# Editing an antibody Fv against a LuxR-family response regulator

The starting design was an antibody Fv lying across a helix and the following loop of its target, a LuxR-family DNA-binding response regulator from Bacillota, possibly just one domain of it. Nothing was measured at the bench: all structures and outcomes here came from a structure prediction model.

Target sequence: MNVIIVDDDRLVVSSLNTILETDPEIRVVGSGYSGAEALHLCQRLCPDLLLIDIRMDGLSGIEAAKRLMNQNPKAKYCF

Starting design: VH: EVQLQQSGPVLVKPGASVKISCKASGYTFTTYQMHWVRQSNGKSLEWIGRINPNDGFASYKHNFKDKASLTVDKSSSTAYMELHSLTSEDSAVYYCARNAFIYWGQGTTLTVSS VL: QAVVTQESALTTSPGETVTLTCRSSTGAGGELYLANWVQEKPDHLFTGLIAGTSKRVPGVPARFSGSLIGDKAALTITGAQTEDEAIYFCALIDLLATVFGGGTKLTVL

Predicted starting complex, target first:
């Protein structure tokens, strides 16, 4: 299962990555720190799961998810 | 297969800095964080910190924040640890390890002679 | 901050089942935590055995299993072999850091 992690706190991203890496069936294929990066990463990498914080500055996690759903309806989102 | 090849043993004087390398092969370097661990004189392992190769963000155990600096070079698939202001208490074997400590480098012996 | 405790030494015989334990001073109270198990063989040869408390690393013999027992992480060797004589470390993953236990020396007579 390919996962992307997005949160504006780099320590949160690093900590979640460490937790997910303990599952050999999970691959963290990308990390981002803004809603705009989430959109770009999902378009490029086509993950099975996006972990995203909805409170990020700039493009909100909800708005990034809406844009991605219009472009890639198979992607799954977790807020 | 996954291999982590570390630089060779180092002998230095107190107060010096050293840079230890860890060259990764057999996987996509940017997919996994790199951890650094030390073992002093057959004692328990100490976790030093980790680095995300995608953006170079490193985080450290509190007592290593001023001792270690972690970097990566994506083009050579190599992680680095620089150790600063060395004392005899820093003499140990230093390891790089990939995610969940599944894969380990062979270790780099650091000797700080007084 | 957290102290991770393991048995200092255990002795077993070939064919026996042995269980190594790992407990955090802050993990008391039954909350789940993630434990990784690492084997150190002579000449500083480290390999991962178990990740995420219970997930066997690919290529690790099936006699190795990981679990939670109460407030402890456990590594069980079902049918120990002489080549299993080694030092076993647990690593408990905290959100901010990883903490290693002191290691258990397993002797197989």
């Amino acid at each position: 299962m390919n996962v992307i992690i997005v949160d504006d706190d780099r320590l949160v991203v690093s900590s979640l990555n460490t937790i997910l890496e303990t599952d050999p069936e999970i691959r963290v294929v990308g990390s981002g720190y803004s809603g705009a990066e989430a959109l770009h990463l999902c378009q490029r990498l086509c993950p099975d799961l996006l972990l995203i914080d909805i409170r990020m500055d700039g493009l909100s996690g909800i708005e990034a998810a809406k844009r991605l759903m219009n472009q890639n309806p198979k992607a799954k989102y977790c807020f | 297969e996954v291999q982590l090849q570390q630089s060779g043993p180092v002998l230095v004087k107190p107060g010096a800095s050293v840079k230890i390398s860890c060259k990764a092969s057999g996987y996509t370097f940017t997919t996994y964080q790199m951890h650094w661990v030390r073992q002093s004189n057959g004692k328990s392992l100490e976790w030093i910190g980790r680095i995300n190769p995608n953006d170079g963000f490193a985080s450290y155990k509190h007592n290593f924040k001023d001792k270690a600096s972690l970097t990566v070079d994506k083009s050579s698939s190599t992680a680095y640890m620089e150790l600063h202001s060395l004392t005899s208490e820093d003499s140990a074997v230093y390891y790089c390890a990939r995610n969940a400590f599944i894969y380990w480098g062979q270790g780099t012996t650091l000797t700080v002679s007084s | 901050q957290a102290v991770v405790t393991q048995e200092s030494a255990l002795t077993t015989s070939p064919g026996e089942t042995v269980t190594l334990t790992c407990r955090s001073s802050t993990g008391a109270g039954g909350e789940l935590y993630l434990a990784n198990w690492v084997q150190e063989k002579p000449d500083h040869l480290f390999t991962g055995l178990i990740a995420g408390t219970s997930k066997r690393v690919p290529g690790v013999p099936a006699r190795f299993s990981g679990s939670l027992i109460g407030d402890k992480a456990a590594l069980t060797i079902t049918g120990a072999q002489t080549e299993d004589e080694a030092i076993y470390f647990c690593a408990l993953i905290d959100l901010l850091a990883t903490v290693f236990g002191g290691g258990t020396k397993l002797t197989v007579l």

Residues are numbered sequentially along each chain, not by an antibody scheme. Heavy-chain Gln33 and Arg50 hydrogen-bonded to the target's Ser14 and Thr18, with Gln33 also reaching Glu21 and Arg50 reaching Ser15. Heavy-chain Asp55 paired with target Arg10, and Phe57 rested on target Arg10, Leu11 and Ser14. Light-chain Leu34 covered target Ile19, while light-chain Lys55 formed a salt bridge with target Asp23.

Each candidate was made from, and compared with, the baseline, meaning the best design up to that point.

## Heavy-chain Asn52Gln + light-chain Leu34Ile

These edits improved predicted binding and became the baseline. In CDR-H2, Asn52 had only grazed the target, whereas the longer Gln52 lay against target Ser14 and hydrogen-bonded to Asn17. In CDR-L1, Ile34 kept the contact with target Ile19 and added Thr22. Both plausibly fitted the helix more closely, but their contributions could not be separated.

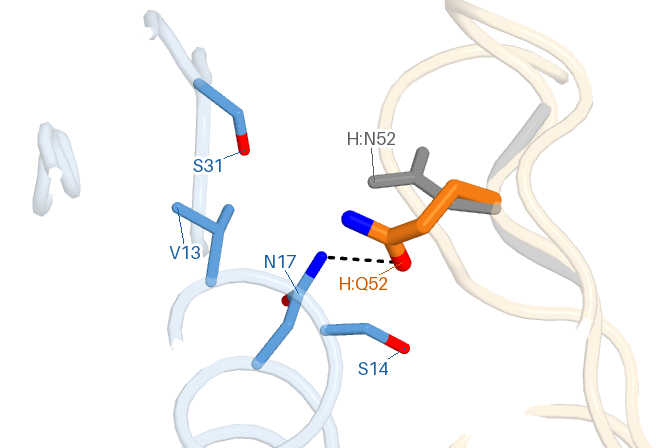
Heavy-chain Asn52Gln near target Ser14 and Asn17, with the old binder laid onto the new pose, the old side chain gray, the new one orange and target residues blue. The close-ups each come from a single predicted structure, whose polar contacts are dashed; the description keeps to bonds found in a majority of the models.

## Heavy-chain Tyr32Glu + Ala100Val

This candidate was less likely to bind, by the model, and was dropped. Glu32 in CDR-H1 pressed against target Glu21, possibly an unfavorable meeting of acids. Val100 in CDR-H3 extended alanine's contact with target Thr22 to Thr18 and Glu21, while heavy-chain Asn99 lost its hydrogen bond to that glutamate's backbone.

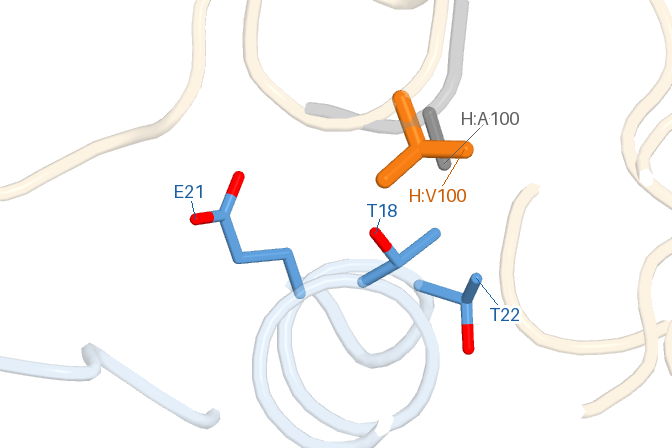
Heavy-chain Ala100Val beside target Thr18, Glu21 and Thr22.

## Heavy-chain Asn99Gly

Predicted binding improved with Asn99Gly, which was carried forward. Glycine gave up the CDR-H3 hydrogen bond to the backbone of target Glu21. Elsewhere, heavy-chain Tyr32 gained a hydrogen bond to target Arg27, and light-chain Leu96 met target Leu11. Removing the side chain may have let the surrounding loops settle better.

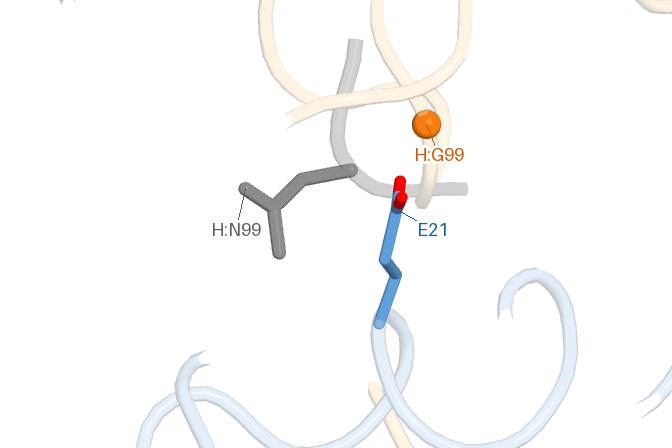
Heavy-chain Asn99Gly beside target Glu21.

## Heavy-chain Phe57Leu + Ala100Leu + light-chain Gly52Lys + Ile93Val

Together, these edits sharply reduced predicted binding and were discarded. The model could not place the Fv with confidence, leaving only the old contacts to reason from. Phe57 had covered target Arg10, Leu11 and Ser14. Ala100, Gly52 and Ile93 all sat by target Thr22, with Gly52 bonded to it backbone to backbone. Crowding there from leucine and lysine was one possible cause.

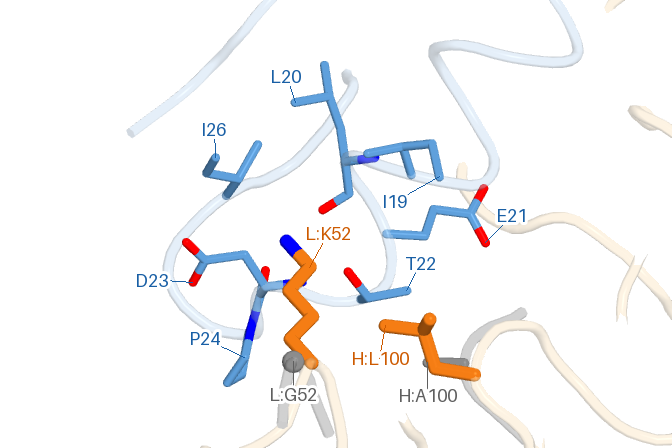
Light-chain Gly52Lys and heavy-chain Ala100Leu near target Glu21, Thr22 and Asp23, with the variant laid onto the earlier design's pose.

## Heavy-chain Thr31Asp

Thr31Asp left predicted binding essentially unchanged and was not adopted. In CDR-H1, a hydrogen bond to target Arg27 became a salt bridge, but neighboring Tyr32 lost its own bond to that arginine and leaned on target Glu21. The gain and loss may have cancelled.

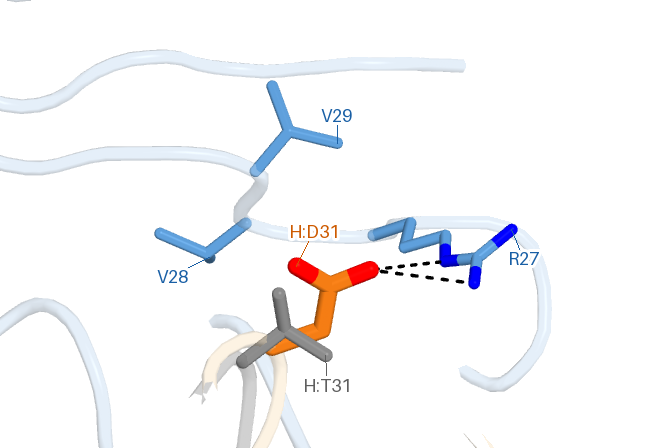
Heavy-chain Thr31Asp beside target Arg27, Val28 and Val29.

## Heavy-chain Tyr32Leu

With Tyr32Leu, predicted binding fell, so tyrosine stayed. Its side chain had lain against target Arg27 and hydrogen-bonded to it, whereas leucine lay against target Glu21. Heavy-chain Gln52 also lost its bond to target Asn17. A ring with a polar tip probably suited this charged patch better than an aliphatic group.

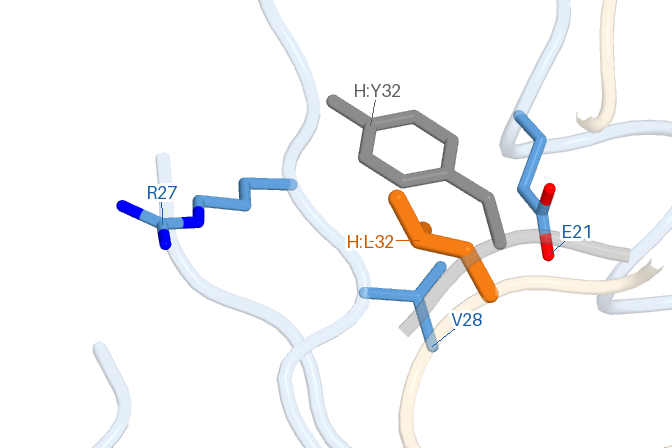
Heavy-chain Tyr32Leu near target Glu21 and Arg27.

## Heavy-chain Thr31Asp + Pro53Thr + Asn54His + light-chain Gly29Val

The model rated this candidate more likely to bind, and all its edits entered the baseline. Asp31 again paired with target Arg27, and heavy-chain Tyr32 shifted to target Glu21. Positions 53 and 29 made no lasting target contact before or after, and His54, like asparagine, only brushed target Ser31 and Tyr33.

The bond from heavy-chain Gln52 to target Asn17 disappeared, as did a salt bridge from light-chain Lys55 to target Glu25. The contacts did not explain the gain. Since Asp31 alone had been neutral, the other edits presumably contributed, perhaps through loop shape.

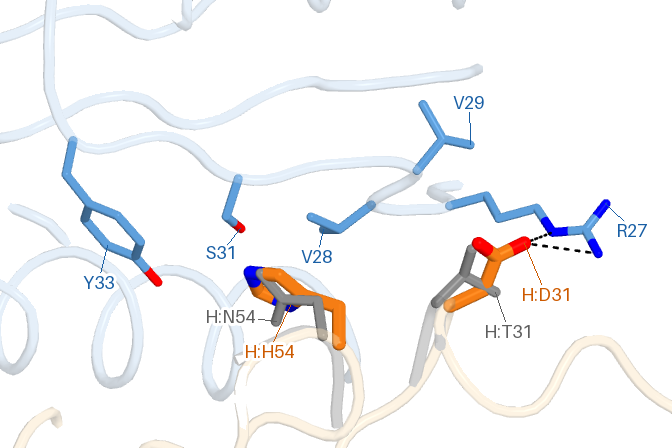
Heavy-chain Thr31Asp and Asn54His near target Arg27, Ser31 and Tyr33, with the old binder laid onto the new pose.

## Light-chain Thr98Ile

Thr98Ile made no clear difference to predicted binding and was left out. Threonine in CDR-L3 had no stable target contact, and isoleucine only just reached target Thr18, probably too little to matter despite small contact shifts elsewhere.

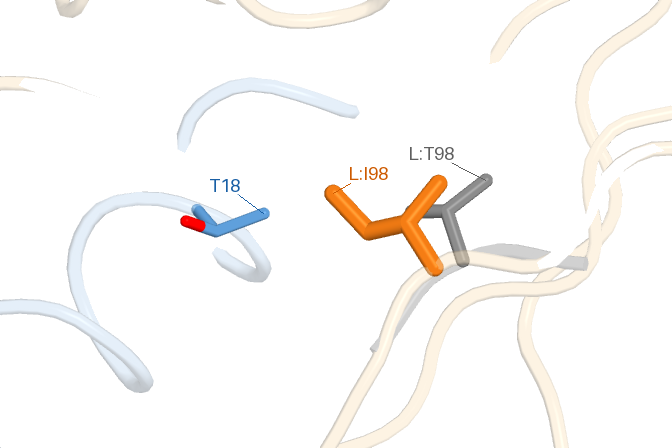
Light-chain Thr98Ile beside target Thr18.

## Heavy-chain Thr28Ser + Gln33Tyr + Arg50Tyr + light-chain Gly52Tyr

This candidate was far less likely to bind, by the model, and was rejected. No reliable pose emerged. Thr28 had hydrogen-bonded to target Arg27, Gln33 and Arg50 had supplied the polar network around target Ser14 and Thr18, and Gly52 had met the backbone of target Thr22. Bulky rings could plausibly have disrupted those close fits, though no single edit could be blamed.

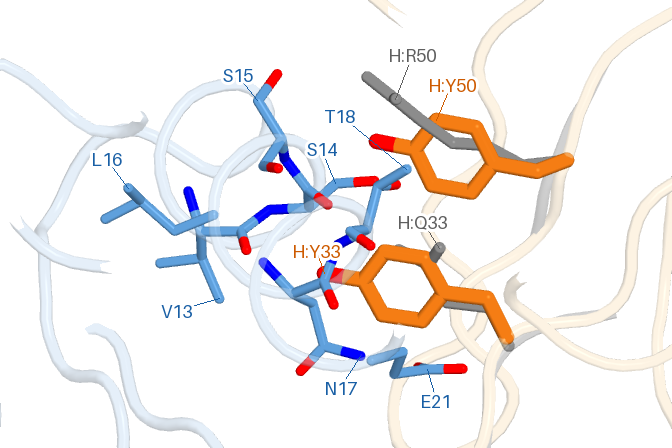
Heavy-chain Gln33Tyr and Arg50Tyr near target Ser14, Ser15, Thr18 and Glu21, with the variant laid onto the earlier design's pose.

## Heavy-chain Ala100Gly + light-chain Ile34Leu

Predicted binding was reduced by this pair, and the baseline stood. Gly100 skimmed target Glu21 and Thr22 as alanine had, and Leu34 covered target Ile19 and Thr22 like isoleucine. At target Pro24, light-chain Pro58 took over from Ala51. Such similar contacts offered little explanation, although a second consecutive glycine might have loosened CDR-H3.

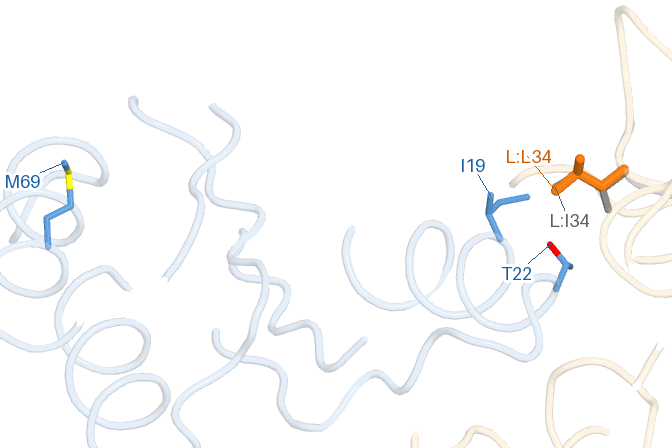
Light-chain Ile34Leu near target Ile19, Thr22 and Met69.

## Heavy-chain Tyr32Gln + light-chain Lys55Arg

These edits lowered predicted binding and were not kept. Gln32 made only glancing contact with target Glu21, where tyrosine had rested firmly. In CDR-L2, Arg55 preserved the salt bridge to target Asp23 but lost lysine's contact with Pro24. The charge pairing survived, so poorer packing at either site seemed the likelier cost.

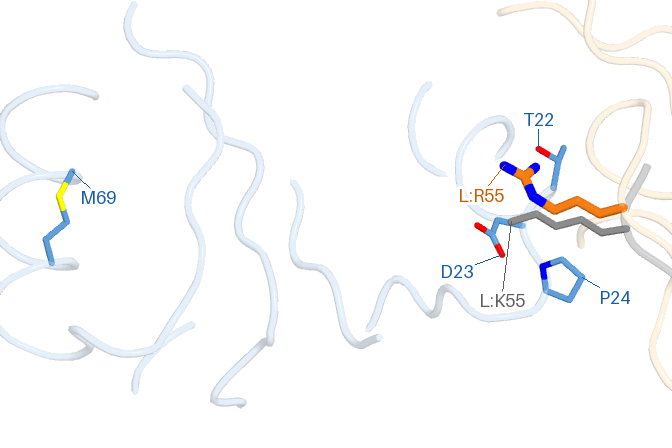
Light-chain Lys55Arg near target Asp23 and Pro24.

## Light-chain Ile34Val + Gly52Thr

The model found this candidate less likely to bind, and it was set aside. The smaller Val34 still touched target Ile19 and Thr22. Thr52 hydrogen-bonded to the backbone of target Thr22, but glycine's backbone-to-backbone pairing was gone, and light-chain Ala51 left target Pro24. A side chain at 52 may have hindered the close approach of CDR-L2.

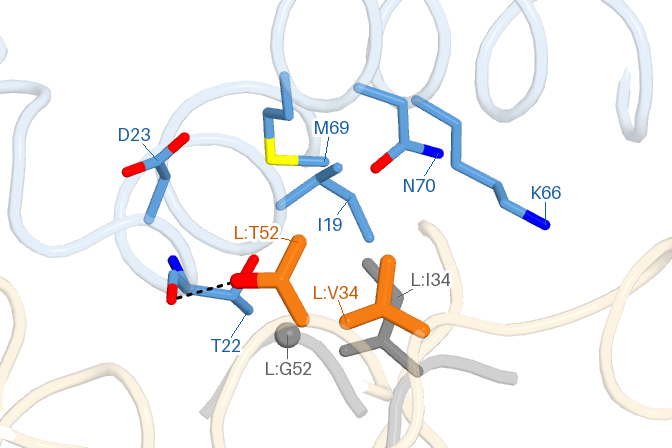
Light-chain Ile34Val and Gly52Thr near target Ile19, Thr22 and Asp23.

## Light-chain Asn36Ser

Predicted binding held about level with Asn36Ser, so the baseline remained. The shorter serine lost a faint CDR-L1 contact with target Thr22, and heavy-chain Gln52 regained its bond to target Asn17. Neither change appeared to count for much.

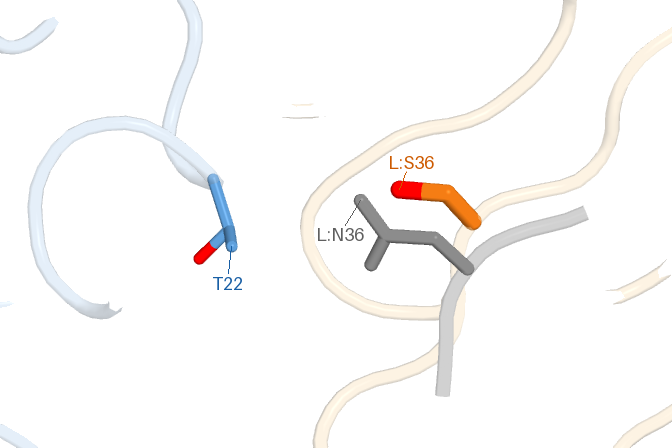
Light-chain Asn36Ser beside target Thr22.

## Heavy-chain Tyr32Lys + light-chain Leu96Phe

This pair reduced predicted binding and was dropped. Lysine might have complemented target Glu21, but it formed no salt bridge and kept little of tyrosine's contact. In CDR-L3, Phe96 lost even leucine's light touch on target Leu11 and Ser15. Neither replacement seemed to engage the surface it faced.

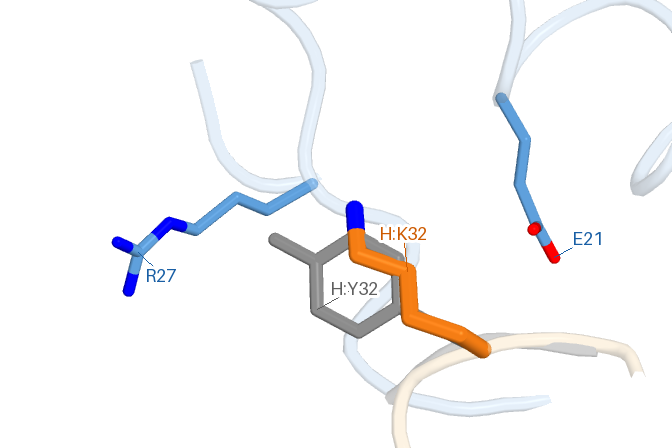
Heavy-chain Tyr32Lys near target Glu21 and Arg27.

## Heavy-chain Gln33Asn

Gln33Asn alone caused a large fall in predicted binding and was rejected. Glutamine had bonded to target Ser14, Thr18 and Glu21 while lying against Asn17. Asparagine retained only a hydrogen bond to Glu21. The pose shifted, with heavy-chain Arg50 losing target Ser15 and heavy-chain Gln52 leaving target Ser14. The same amide, one methylene shorter, apparently could not span these helical turns.

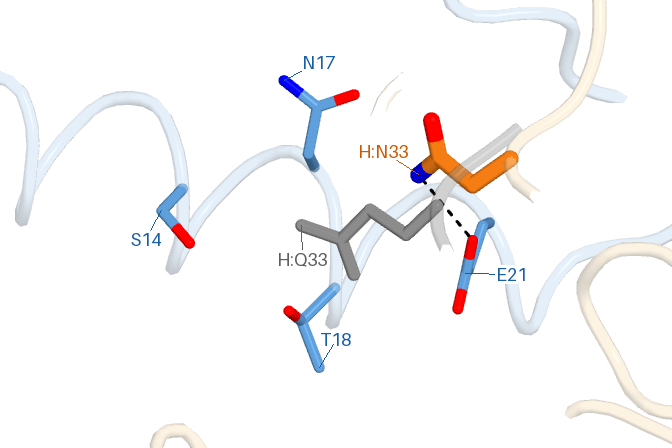
Heavy-chain Gln33Asn beside target Ser14, Asn17, Thr18 and Glu21.

## Heavy-chain Tyr32Ser + Arg50Ile

Predicted binding dropped steeply with these edits, and neither was retained. Ser32 exchanged tyrosine's packing on target Glu21 for a hydrogen bond. Ile50 touched target Thr18 but could not replace arginine's bonds to it, Ser14 and Ser15. Leaving those hydroxyls without their donor was a likely cost, though Ser32 may have shared the blame.

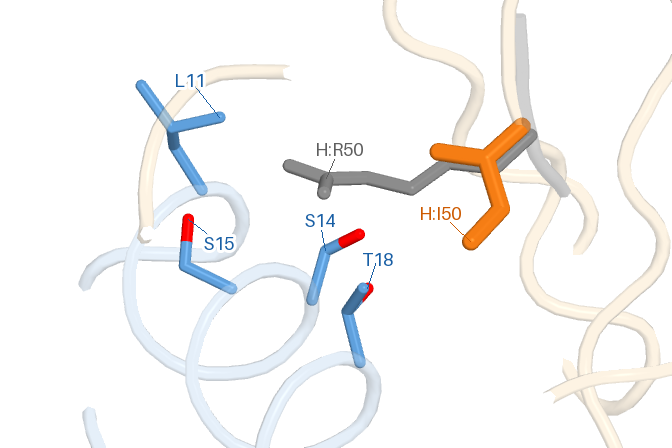
Heavy-chain Arg50Ile beside target Ser14, Ser15 and Thr18.

## Heavy-chain Gln33Tyr + His35Tyr + Phe57Glu + light-chain Leu95Thr

By the model, this candidate was much less likely to bind, and it was discarded. Its placement was too uncertain to read new contacts. Tyrosines replaced Gln33 and nearby His35, both by target Thr18, and may have crowded the helix. Glu57 removed the ring covering target Leu11, and Thr95 shortened a side chain that had rested on target Ser15 and Gly61.

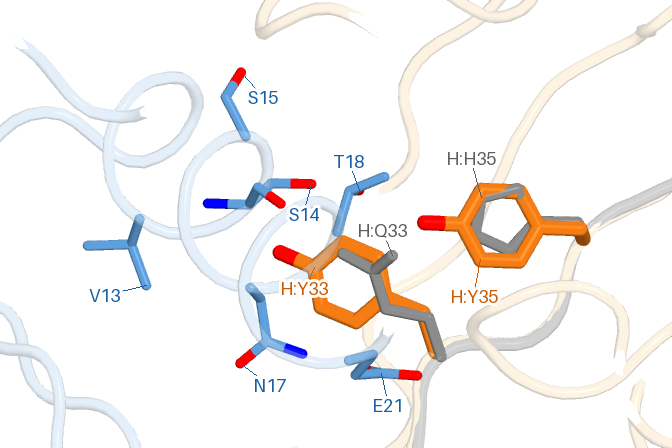
Heavy-chain Gln33Tyr and His35Tyr near target Ser14, Thr18 and Glu21, with the variant laid onto the earlier design's pose.

## Heavy-chain Asp31Thr + Tyr32Arg + Gln52Leu + His54Asn

This combination greatly reduced predicted binding, leaving the baseline in place. Thr31 touched target Val29 instead of pairing with Arg27, and Arg32 brought a positive charge near that arginine, probably unfavorably. Leu52 traded target Asn17 for Val13 and Tyr33, and Asn54 gained hydrogen bonds to target Ser31 and Tyr33. Meanwhile, heavy-chain Gln33 lost packing on target Thr18 and Glu21, suggesting that new peripheral contacts could not offset a disturbed center.

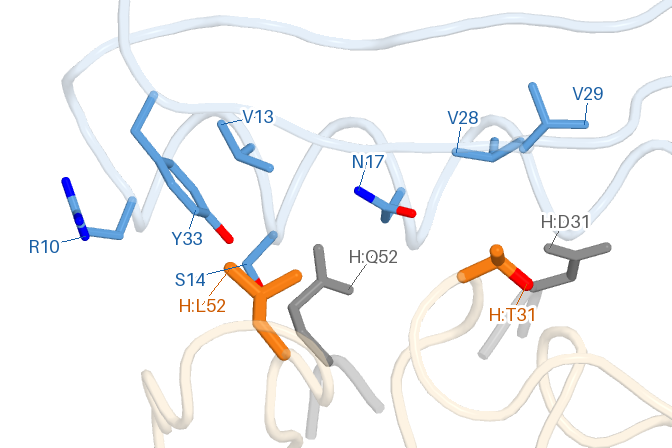
Heavy-chain Gln52Leu and Asp31Thr near target Val13, Ser14, Asn17, Val29 and Tyr33.

## The final design and what the target favors

The best design carried heavy-chain Thr31Asp + Asn52Gln + Pro53Thr + Asn54His + Asn99Gly and light-chain Gly29Val + Leu34Ile. Its predicted binding was far better than the start's, with moderate confidence in the modelled interface.

Final design: VH: EVQLQQSGPVLVKPGASVKISCKASGYTFTDYQMHWVRQSNGKSLEWIGRIQTHDGFASYKHNFKDKASLTVDKSSSTAYMELHSLTSEDSAVYYCARGAFIYWGQGTTLTVSS VL: QAVVTQESALTTSPGETVTLTCRSSTGAVGELYIANWVQEKPDHLFTGLIAGTSKRVPGVPARFSGSLIGDKAALTITGAQTEDEAIYFCALIDLLATVFGGGTKLTVL

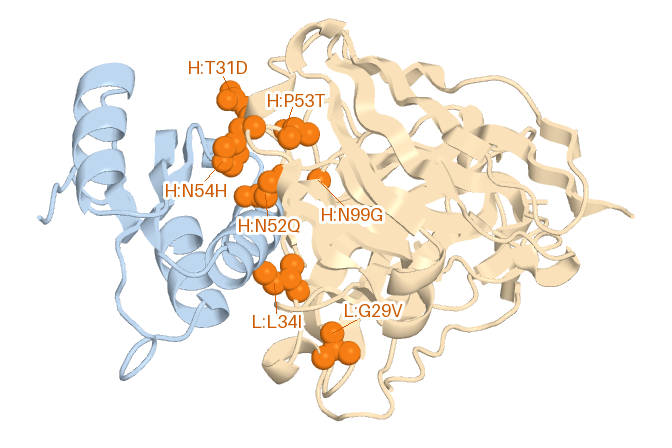
The whole final complex, with the target pale blue, the binder pale orange and side chains that differ from the start as orange spheres.

The predictions favored long polar side chains against the target's Ser14, Ser15, Asn17, Thr18 and Glu21. Heavy-chain Gln33 had the clearest support, with Arg50 and Gln52 alongside it. Around that center, heavy-chain Asp55 and Asp31 complemented target Arg10 and Arg27, and light-chain Lys55 complemented target Asp23, although adding the Asp31 salt bridge alone brought no gain.

For packing, the model favored aromatic rings at heavy-chain 32 and 57 and aliphatic groups at light-chain 34 and 95, though only Tyr32 was tested alone. Small residues suited the approach to target Glu21 and Thr22: heavy-chain Gly99 and Ala100, and light-chain Gly52.

The predictions argued against shortening heavy-chain Gln33 or replacing Tyr32 and, less directly, against removing heavy-chain Arg50 or adding bulk near target Thr22. They also showed that an extra hydrogen bond or salt bridge was not enough to make a better design.